The binder covers a largely basic surface of Glutaredoxin 3 from Planctomycetia: a strand lined with charged side chains, the loops nearby, and parts of the flanking helices. It is a 91-residue minibinder that meets this surface with two helices. All structures and effects on binding described here come from computation, not measurement.

Target sequence: MSDHQVTIYTRAHCHLCDEAKELLERYGLQLALVDIDADAQLRQRYTTCVPVVIIDGKERFRGRVNEILLRRLLTSSQTPAE

Starting binder: GKKKKKPKTVDDIIDVIFEDIDEQKDNYEKELKKYEKKVKKKNKGNEKKAEKEIKKFQKKLQAEMQEFIEEKNDELEKRVKELDKKQKKKQ

Predicted structure:
């Protein structure tokens, strides 16, 4: 179920970031949180579009997580191993 | 003929939408840099005033960019739903 590598670029006091985390956690995903304010390059790159959600090395969401799209990505991109 | 294919997967749709977002973000960054140069030249010797004007403009651009991203997220959802409908018709 939770074999995906999920990274969320976030910042403090970000309601949309909190909502994205909560939604992804409901799907049992293992989340790596990255505070963009801890790195000047990340801050410059992502300030206008947090949260940014990367799943398995590819950016999948910016600004909000769409639950319907998330479900499609988690099921349609997976072929169960045996 | 060209060998380009229509977007047929969720990944393809995401790529197209995010390219649009990246392009608009680049446009806003260029606008901010132009404004910073203009304001710093206008307020030579008063860095505090220049900083306030730049932050105000940056806040405006950030709000416009957030609005653009919301529009693109709506477009993404619509295109994914259209893809879903086409796949159900084939089955």
């Amino acid at each position: 179920m939770s074999d995906h590598q999920v990274t969320i670029y976030t910042r403090a006091h970000c309601h949309l970031c909190d909502e994205a985390k909560e939604l992804l956690e409901r799907y049992g995903l293992q989340l790596a949180l990255v505070d963009i304010d801890a790195d000047a390059q990340l801050r410059q790159r992502y300030t206008t579009c947090v949260p940014v959600v990367i799943i398995d090395g590819k950016e999948r969401f910016r600004g909000r997580v769409n639950e319907i799209l998330l479900r499609r990505l988690l099921t349609s991109s997976q072929t169960p191993a045996e | 003929g060209k060998k380009k294919k229509k977007p047929k997967t969720v990944d393809d749709i995401i790529d197209v939408i995010f390219e649009d977002i990246d392009e608009q973000k680049d446009n806003y960054e260029k606008e901010l840099k132009k404004y910073e140069k203009k304001v710093k030249k206008k307020n030579k010797g008063n860095e505090k005033k220049a900083e306030k004007e730049i932050k105000k403009f940056q806040k405006k651009l950030q709000a416009e960019m957030q609005e653009f991203i919301e529009e693109k997220n709506d477009e993404l959802e619509k295109r994914v739903k259209e893809l879903d409908k086409k796949q159900k018709k084939k089955q």

On the binder's first helix, Asp11, Asp15 and Asp22 form salt bridges with target Arg60, Lys58 and Arg62, respectively, and Phe18 lies along the strand. On its second helix, Asn73 hydrogen-bonds to the backbone of target Arg62, acidic side chains pair with target Arg64 and Arg72, and Leu76 and Val80 rest against target Leu69. Each variant carries substitutions in the best binder so far, called the parent.

## Variant 1: E77D

Under E77D, the interface is predicted to become neither stronger nor weaker. Binder Glu77 forms a salt bridge with target Arg64 and a hydrogen bond with target Asn66, while the shorter aspartate hardly reaches either. Those links may be worth little, or a new contact between binder Val80 and target Ile68 may offset their loss. The starting design remains the parent.

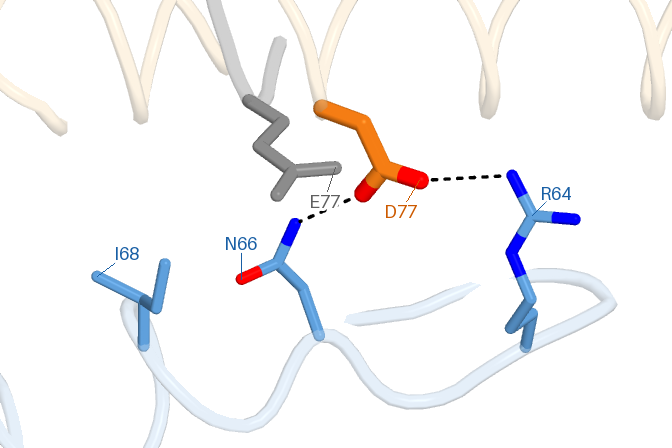
E77D near target Arg64, Asn66 and Ile68, with the old side chain in gray, the new one in orange and target residues in blue. Throughout, dashed lines are the polar contacts of just the one model drawn; some don't hold up in repeat predictions, and the text doesn't count them.

## Variant 2: F18Y

The predicted annotation for F18Y is affinity-neutral. Tyrosine keeps the ring against target Arg60, Phe61 and Arg62 and adds hydrogen bonds to the backbone of both arginines. Binder Val80 gains contact with target Ile68, but binder Asp15 loses its salt bridge to target Lys58. Gains and losses may cancel, and the parent stays.

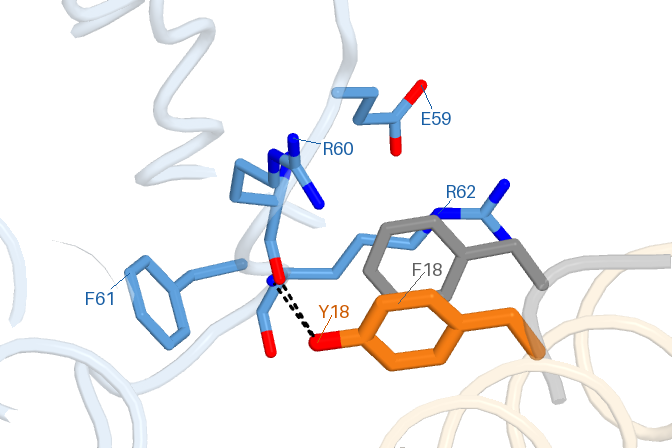
F18Y beside target Glu59, Arg60, Phe61 and Arg62.

## Variant 3: K25R, Q66R

What is modeled here is K25R with Q66R, and the pair appears to enhance binding. Binder Lys25 hydrogen-bonds to the backbone of target Arg45, whereas arginine gives this up and sits near the like charge of target Arg62. On the second helix, binder Gln66 has no stable partner, but Arg66 lies against target Thr48 and bonds to the backbone of target Val50. That new attachment could explain the gain, though neither substitution is tested alone. This variant becomes the parent.

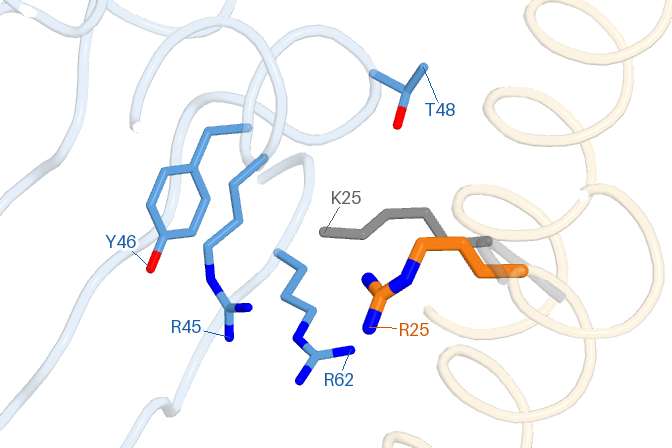
K25R with target Arg45, Tyr46, Thr48 and Arg62.

## Variant 4: D22R, D74N

Relative to the parent, D22R with D74N is predicted to bind worse. Binder Asp22 and Asp74 pair with target Arg62 and Arg64, and the substitutions reverse one charge and erase the other. The variant cannot be placed reliably on the target, so a poorer match to this basic patch is only an inference. Neither substitution is kept.

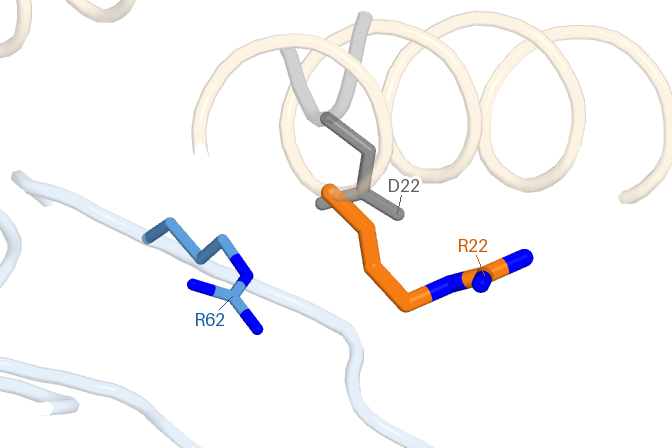
D22R beside target Arg62.

## Variant 5: D74S, D84L

Think of D74S with D84L as neutral for predicted binding. Binder Ser74 only grazes target Arg64, and Leu84 replaces a salt bridge to target Arg72 with packing against the same residue. Both salt bridges seem dispensable here, perhaps because leucine can use the nonpolar stem of the arginine. The parent is unchanged.

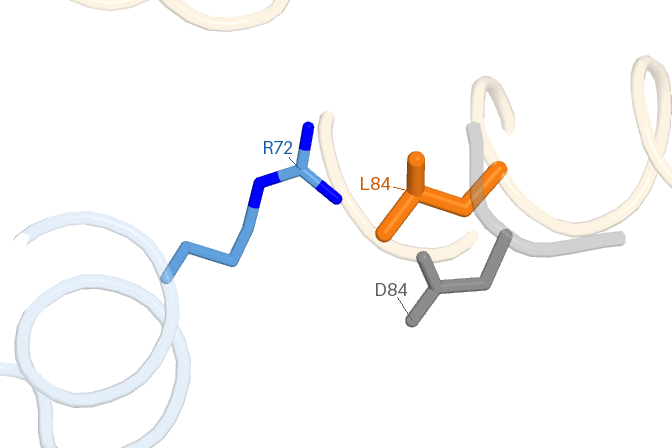
D84L beside target Arg72.

## Variant 6: N73S

For N73S, the direction of predicted binding is sharply downward. Binder Asn73 hydrogen-bonds to the backbone of target Arg62 and leans on target Arg64. With serine, no dependable bound arrangement emerges. Serine is polar too, but is probably too short to make the same bond, which suggests that the asparagine helps anchor the second helix. Asn73 stays.

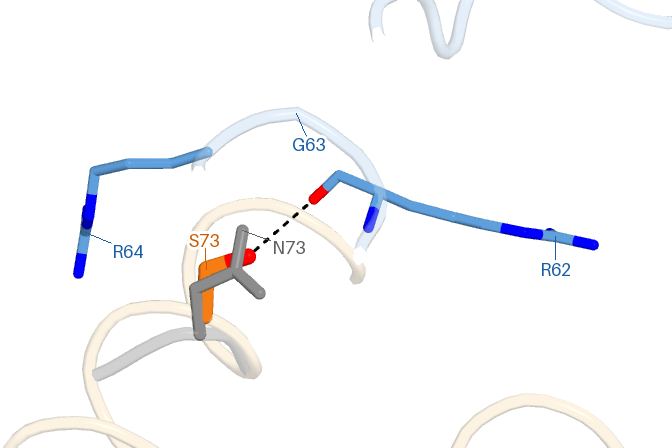
N73S near target Arg62, Gly63 and Arg64.

## Variant 7: D11N, F18H, L76M, E77G

Under D11N, F18H, L76M and E77G, the interface is expected to weaken. Binder Asn11 trades a salt bridge to target Arg60 for a hydrogen bond, while His18 bonds to the backbone of target Glu59 but leaves target Phe61. Binder Met76 makes fuller contact with target Leu69, Gly77 gives up most packing near target Asn66 and Ile68, and Asn73 slips off target Arg64. The lost charge pairing and a flexible glycine within a helix may outweigh the gains. The set is dropped.

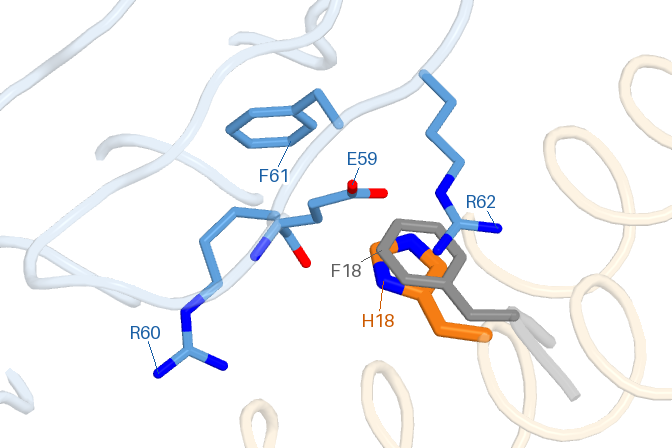
F18H beside target Glu59, Arg60, Phe61 and Arg62.

## Variant 8: F18N

F18N is annotated as affinity-enhancing in the prediction. In place of a ring lying along the strand, binder Asn18 hydrogen-bonds to the backbone of target Glu59 and to target Arg62. The binder also shifts: its Asp22 switches salt-bridge partner from target Arg62 to Arg45 and approaches the like charge of target Glu59, while its Arg25 settles against target Arg45.

Tyrosine and histidine also form backbone bonds here, in variants that bring no gain, so the advantage may come from a smaller polar side chain that lets the helix reseat. F18N joins the parent.

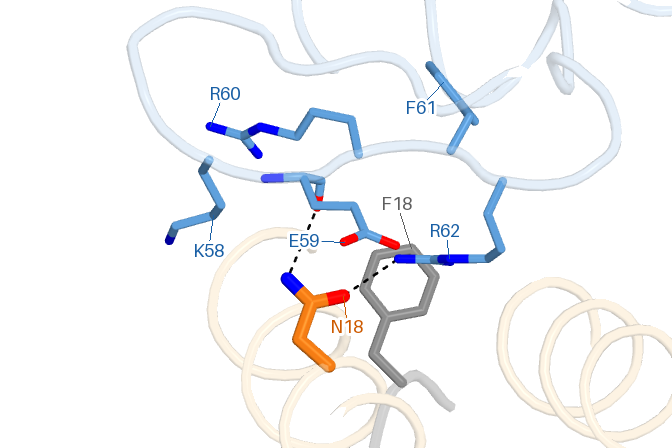
F18N along the target stretch from Lys58 to Arg62.

## Variant 9: D11T, N18K, Q62N, V80L

The modeled case is D11T, N18K, Q62N and V80L, which together appear to impair binding severely. In the parent, binder Asp11 and Asn18 hold the target strand, Gln62 touches target Thr48, and Val80 touches target Leu69. The variant's placement is too uncertain to read new contacts. A lysine near target Arg62 is a plausible problem, but its effect cannot be separated from the others. The parent stands.

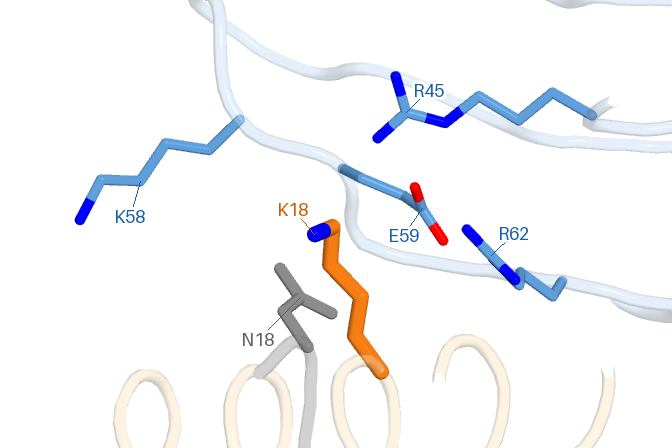
N18K with target Arg45, Lys58, Glu59 and Arg62.

## Variant 10: D11G, D22K, E77L, D84N

Compared with the parent, the variant with D11G, D22K, E77L and D84N is expected to bind far worse. It removes the acids that pair with target Arg60, Arg45 and Arg72, along with the one that hydrogen-bonds to target Asn66. No reliable complex results, probably because so much negative charge is lost opposite a basic surface. Nothing carries forward.

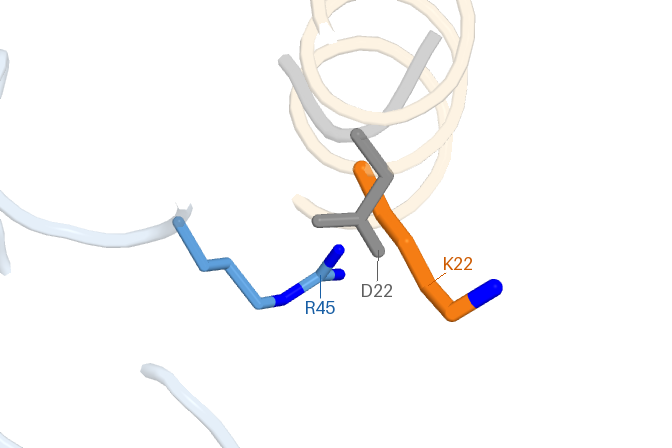
D22K beside target Arg45.

## Variant 11: D15E, Q87L

Think of D15E with Q87L as a predicted downgrade to binding. Binder Glu15 keeps the charge of aspartate but loses the salt bridge to target Lys58, and position 87 only skims the target with either side chain. Elsewhere, binder Val10 and Ile14 gain target Leu69 and binder Asp22 regains target Arg62. However, binder Arg25 leaves target Tyr46 and Glu59, and binder Glu29 leaves target Gln44. This exchange along the first helix seems unfavorable, and the parent is retained.

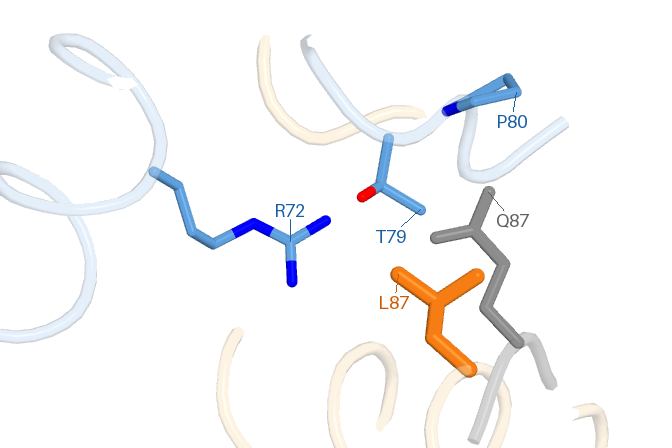
Q87L near target Arg72, Thr79 and Pro80.

## Variant 12: P7M, I69Q, E77M, K90Q

For P7M, I69Q, E77M and K90Q together, predicted binding moves strongly upward. Binder Met77 exchanges a hydrogen bond to target Asn66 for packing against target Asn66 and Leu69. Binder Gln69 touches target Cys49 and Arg62 as isoleucine does, while positions 7 and 90 have no lasting contact before or after. Binder Asp11 adds a salt bridge to target Lys58, and binder Arg25 and Glu29 gain packing with target Cys49 and Arg45, respectively.

A flexible nonpolar chain beside a leucine and an amide beside an arginine both make chemical sense, but no single substitution can take the credit. All four enter the parent.

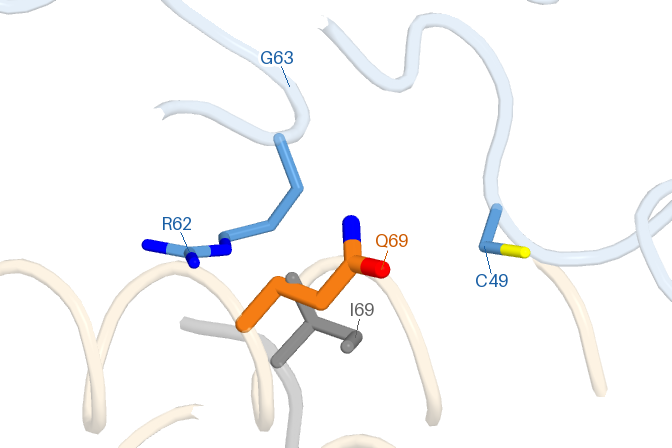
I69Q near target Cys49, Arg62 and Gly63.

## Variant 13: K4L, K55D

Under K4L and K55D, the computed interface becomes weaker. Binder position 4 lies in a loop and position 55 in the second helix, and neither holds a contact with the target before or after. The contacts do not explain this result. Both lysines stay.

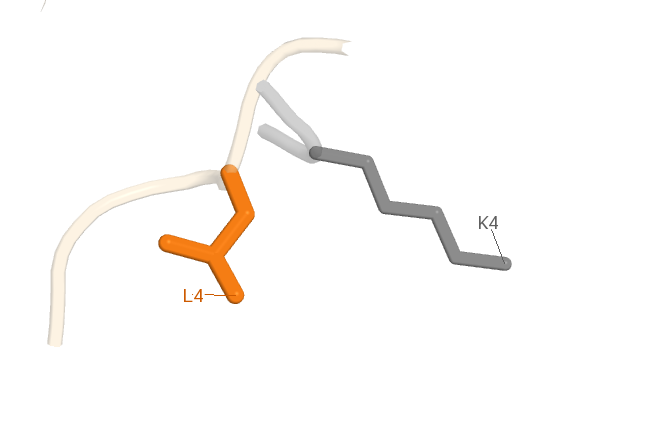
K4L, with no target residue close enough to be drawn.

## Variant 14: R25I, E29F, N73D, L76F

The predicted annotation for R25I, E29F, N73D and L76F is strongly affinity-reducing. Nonpolar residues replace binder Arg25 and Glu29, which form salt bridges with target Glu59 and Arg45, and a bulkier ring replaces the leucine facing target Leu69. At binder position 73, aspartate lacks the amide that can donate a hydrogen bond to the backbone of target Arg62. Any of these could contribute, and the variant has no trustworthy placement to distinguish them. It is set aside.

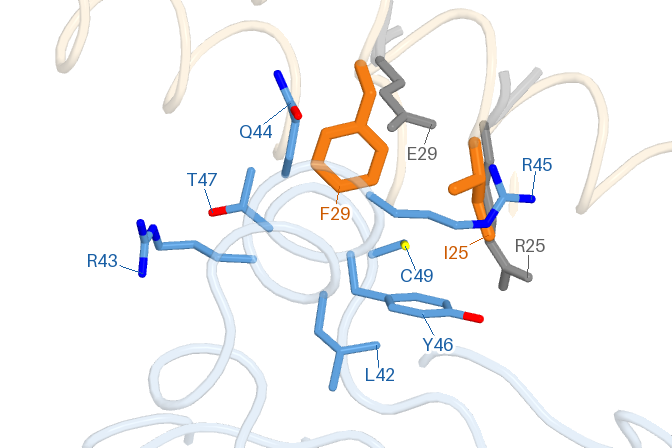
R25I and E29F, with the variant laid onto the parent's pose, near target Gln44, Arg45, Tyr46 and Cys49.

## Variant 15: D26S, L32F, K33R, E70K

Modeled together, D26S, L32F, K33R and E70K appear to impair binding greatly. Binder Asp26 and Glu70 form salt bridges with target Arg45 and Arg64, whereas Ser26 and Lys70 find no stable partner. Binder Phe32 loses the leucine's faint contacts, and Glu29 stops packing against target Arg45. Binder Arg33 adds a hydrogen bond to target Gln44, apparently too little to repay the lost bridges. The parent is kept.

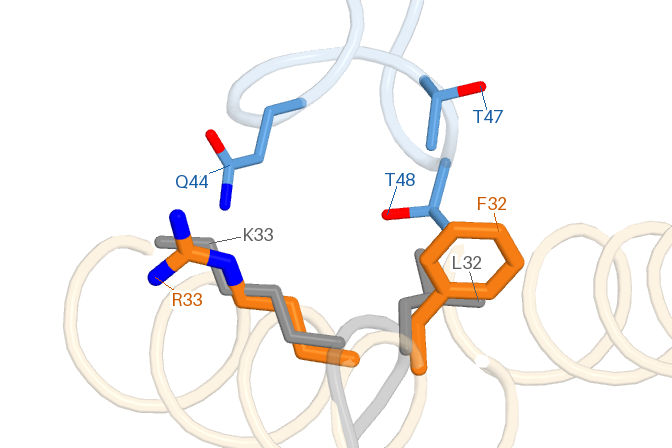
K33R and L32F near target Gln44, Thr47 and Thr48.

## Variant 16: D11L, E29D, L61P, L76M

Relative to the parent, the combination of D11L, E29D, L61P and L76M is predicted to bind far worse. Binder Leu11 reaches target Leu73 but forfeits the salt bridges to target Lys58 and Arg60, although binder Asp15 picks up the latter. Binder Asp29 keeps the bridge to target Arg45 without the surrounding packing, and Met76 still meets target Leu69. Binder Pro61 loses a marginal contact with target Thr48 and may distort the second helix, since proline cannot donate a backbone hydrogen bond. The cause is not isolated, and the set is dropped.

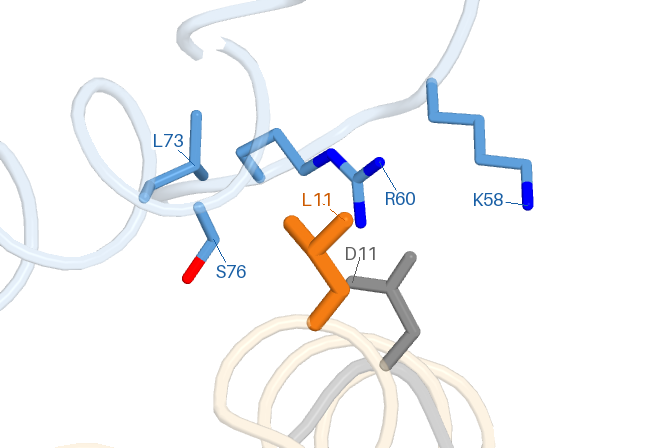
D11L with target Lys58, Arg60, Leu73 and Ser76.

## Variant 17: E29N, Q62E, Q69V, V80I

Think of E29N, Q62E, Q69V and V80I as a large downgrade to modeled binding. Binder Asn29 hydrogen-bonds to target Thr48 and the backbone of target Gln44 and Arg45, but cannot form a salt bridge. Binder Glu62 loses the bond to the backbone of target Thr47, Val69 loses target Cys49, and Ile80 keeps target Leu69. The bridges from binder Asp11 to target Lys58 and from binder Asp26 to target Arg45 also disappear. The new hydrogen bonds seem a poor exchange, and the parent remains.

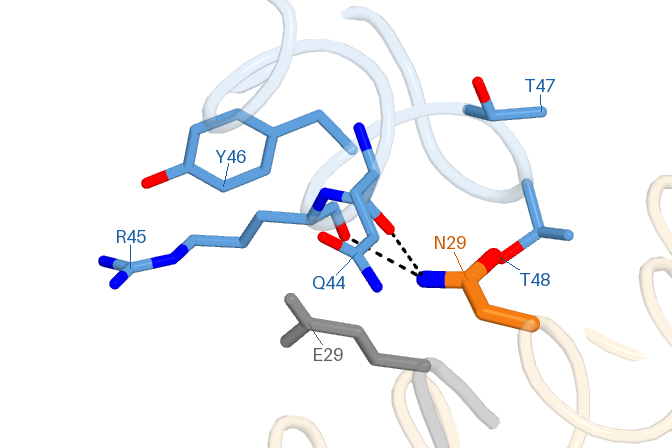
E29N along the target stretch from Gln44 to Thr48.

## Variant 18: R25K, E70K, L76Q, D84Q

For R25K, E70K, L76Q and D84Q, the direction of computed binding is steeply downward. The binder loses the acids that pair with target Arg64 and Arg72, turns a leucine facing target Leu69 polar, and replaces the arginine that reaches target Cys49 and Glu59. No convincing bound position is found. E70K also appears in variant 15, which casts suspicion on that charge reversal without proving it responsible. None of these is retained.

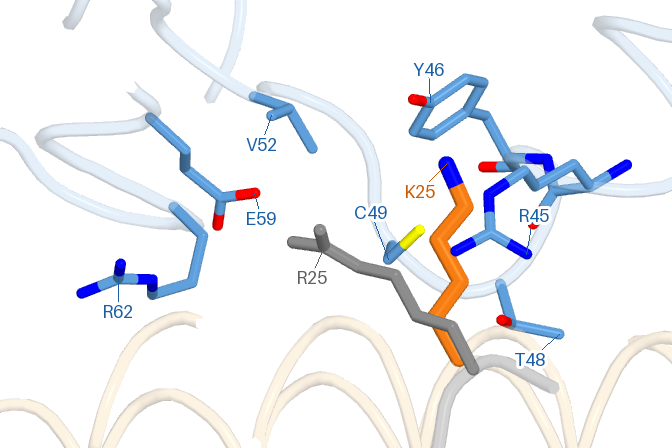
R25K, with the variant laid onto the parent's pose, near target Arg45, Cys49, Glu59 and Arg62.

## Variant 19: E29L

Under E29L, the interface is predicted to become much weaker. Leucine still rests against target Gln44 and Arg45 but cannot form glutamate's salt bridge. Binder Asp26 also loses its bridge to target Arg45, and binder Lys33 leaves target Gln44. This single substitution suggests that packing alone is insufficient here and that the charge helps hold neighboring contacts in place. Binder Glu29 stays.

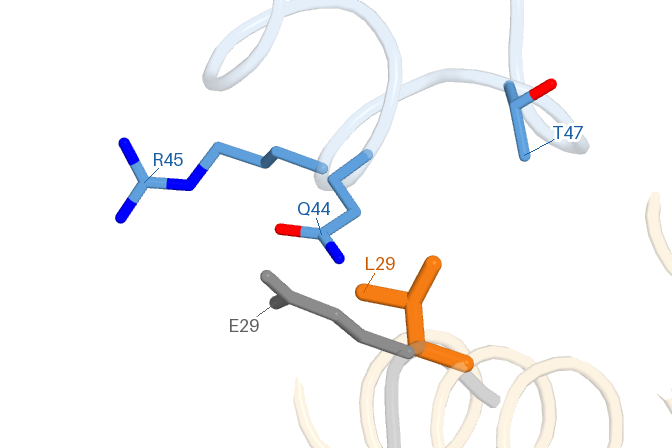
E29L near target Gln44, Arg45 and Thr47.

## The resulting design

The best design is variant 12, whose predicted binding is far better than that of the start and whose interface is modeled with confidence. It combines K25R and Q66R from variant 3, F18N from variant 8, and its own P7M, I69Q, E77M and K90Q.

Final binder: GKKKKKMKTVDDIIDVINEDIDEQRDNYEKELKKYEKKVKKKNKGNEKKAEKEIKKFQKKLQAEMREFQEEKNDELMKRVKELDKKQKKQQ

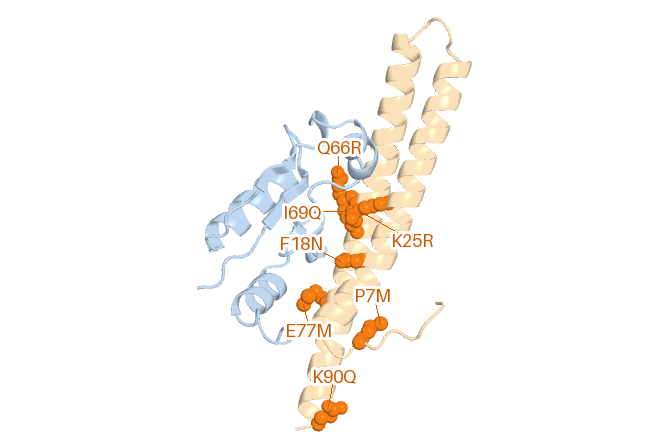
The whole final complex, with the target in pale blue, the binder in pale orange and the side chains that differ from the start as orange spheres.

## What this target wants from a binder

The predictions favor small amides facing the target strand. Binder Asn18 and Asn73 each hydrogen-bond to the target backbone and to target Arg62. Single substitutions support both: asparagine outperforms phenylalanine at position 18 and far outperforms serine at position 73.

Around this center, the predictions favor acids opposite the target's basic residues. The clearest case is binder Glu29, which shares target Arg45 with binder Asp22 and Asp26. Binder Asp11 and Asp15, facing target Lys58 and Arg60, and binder Glu70, facing target Arg64, also look useful, though that evidence comes from combined substitutions. Not every acid matters equally, since binder positions 74 and 84 give up their charge together at no evident cost in an earlier parent.

The favored design covers target Leu69 with nonpolar binder Leu76, Met77 and Val80. Its Gln62, Met65 and Gln69 lie along the target stretch from Thr47 to Cys49, and its Arg25 pairs with target Glu59. Binder Arg66 is carried along but no longer holds a steady contact.

The predictions argue most directly against shortening binder Asn73 to serine or replacing binder Glu29 with a nonpolar residue. With less certainty, they also disfavor positive charge at binder positions 18, 22 and 70, loss of the acid at position 11, and glycine or proline within the helices.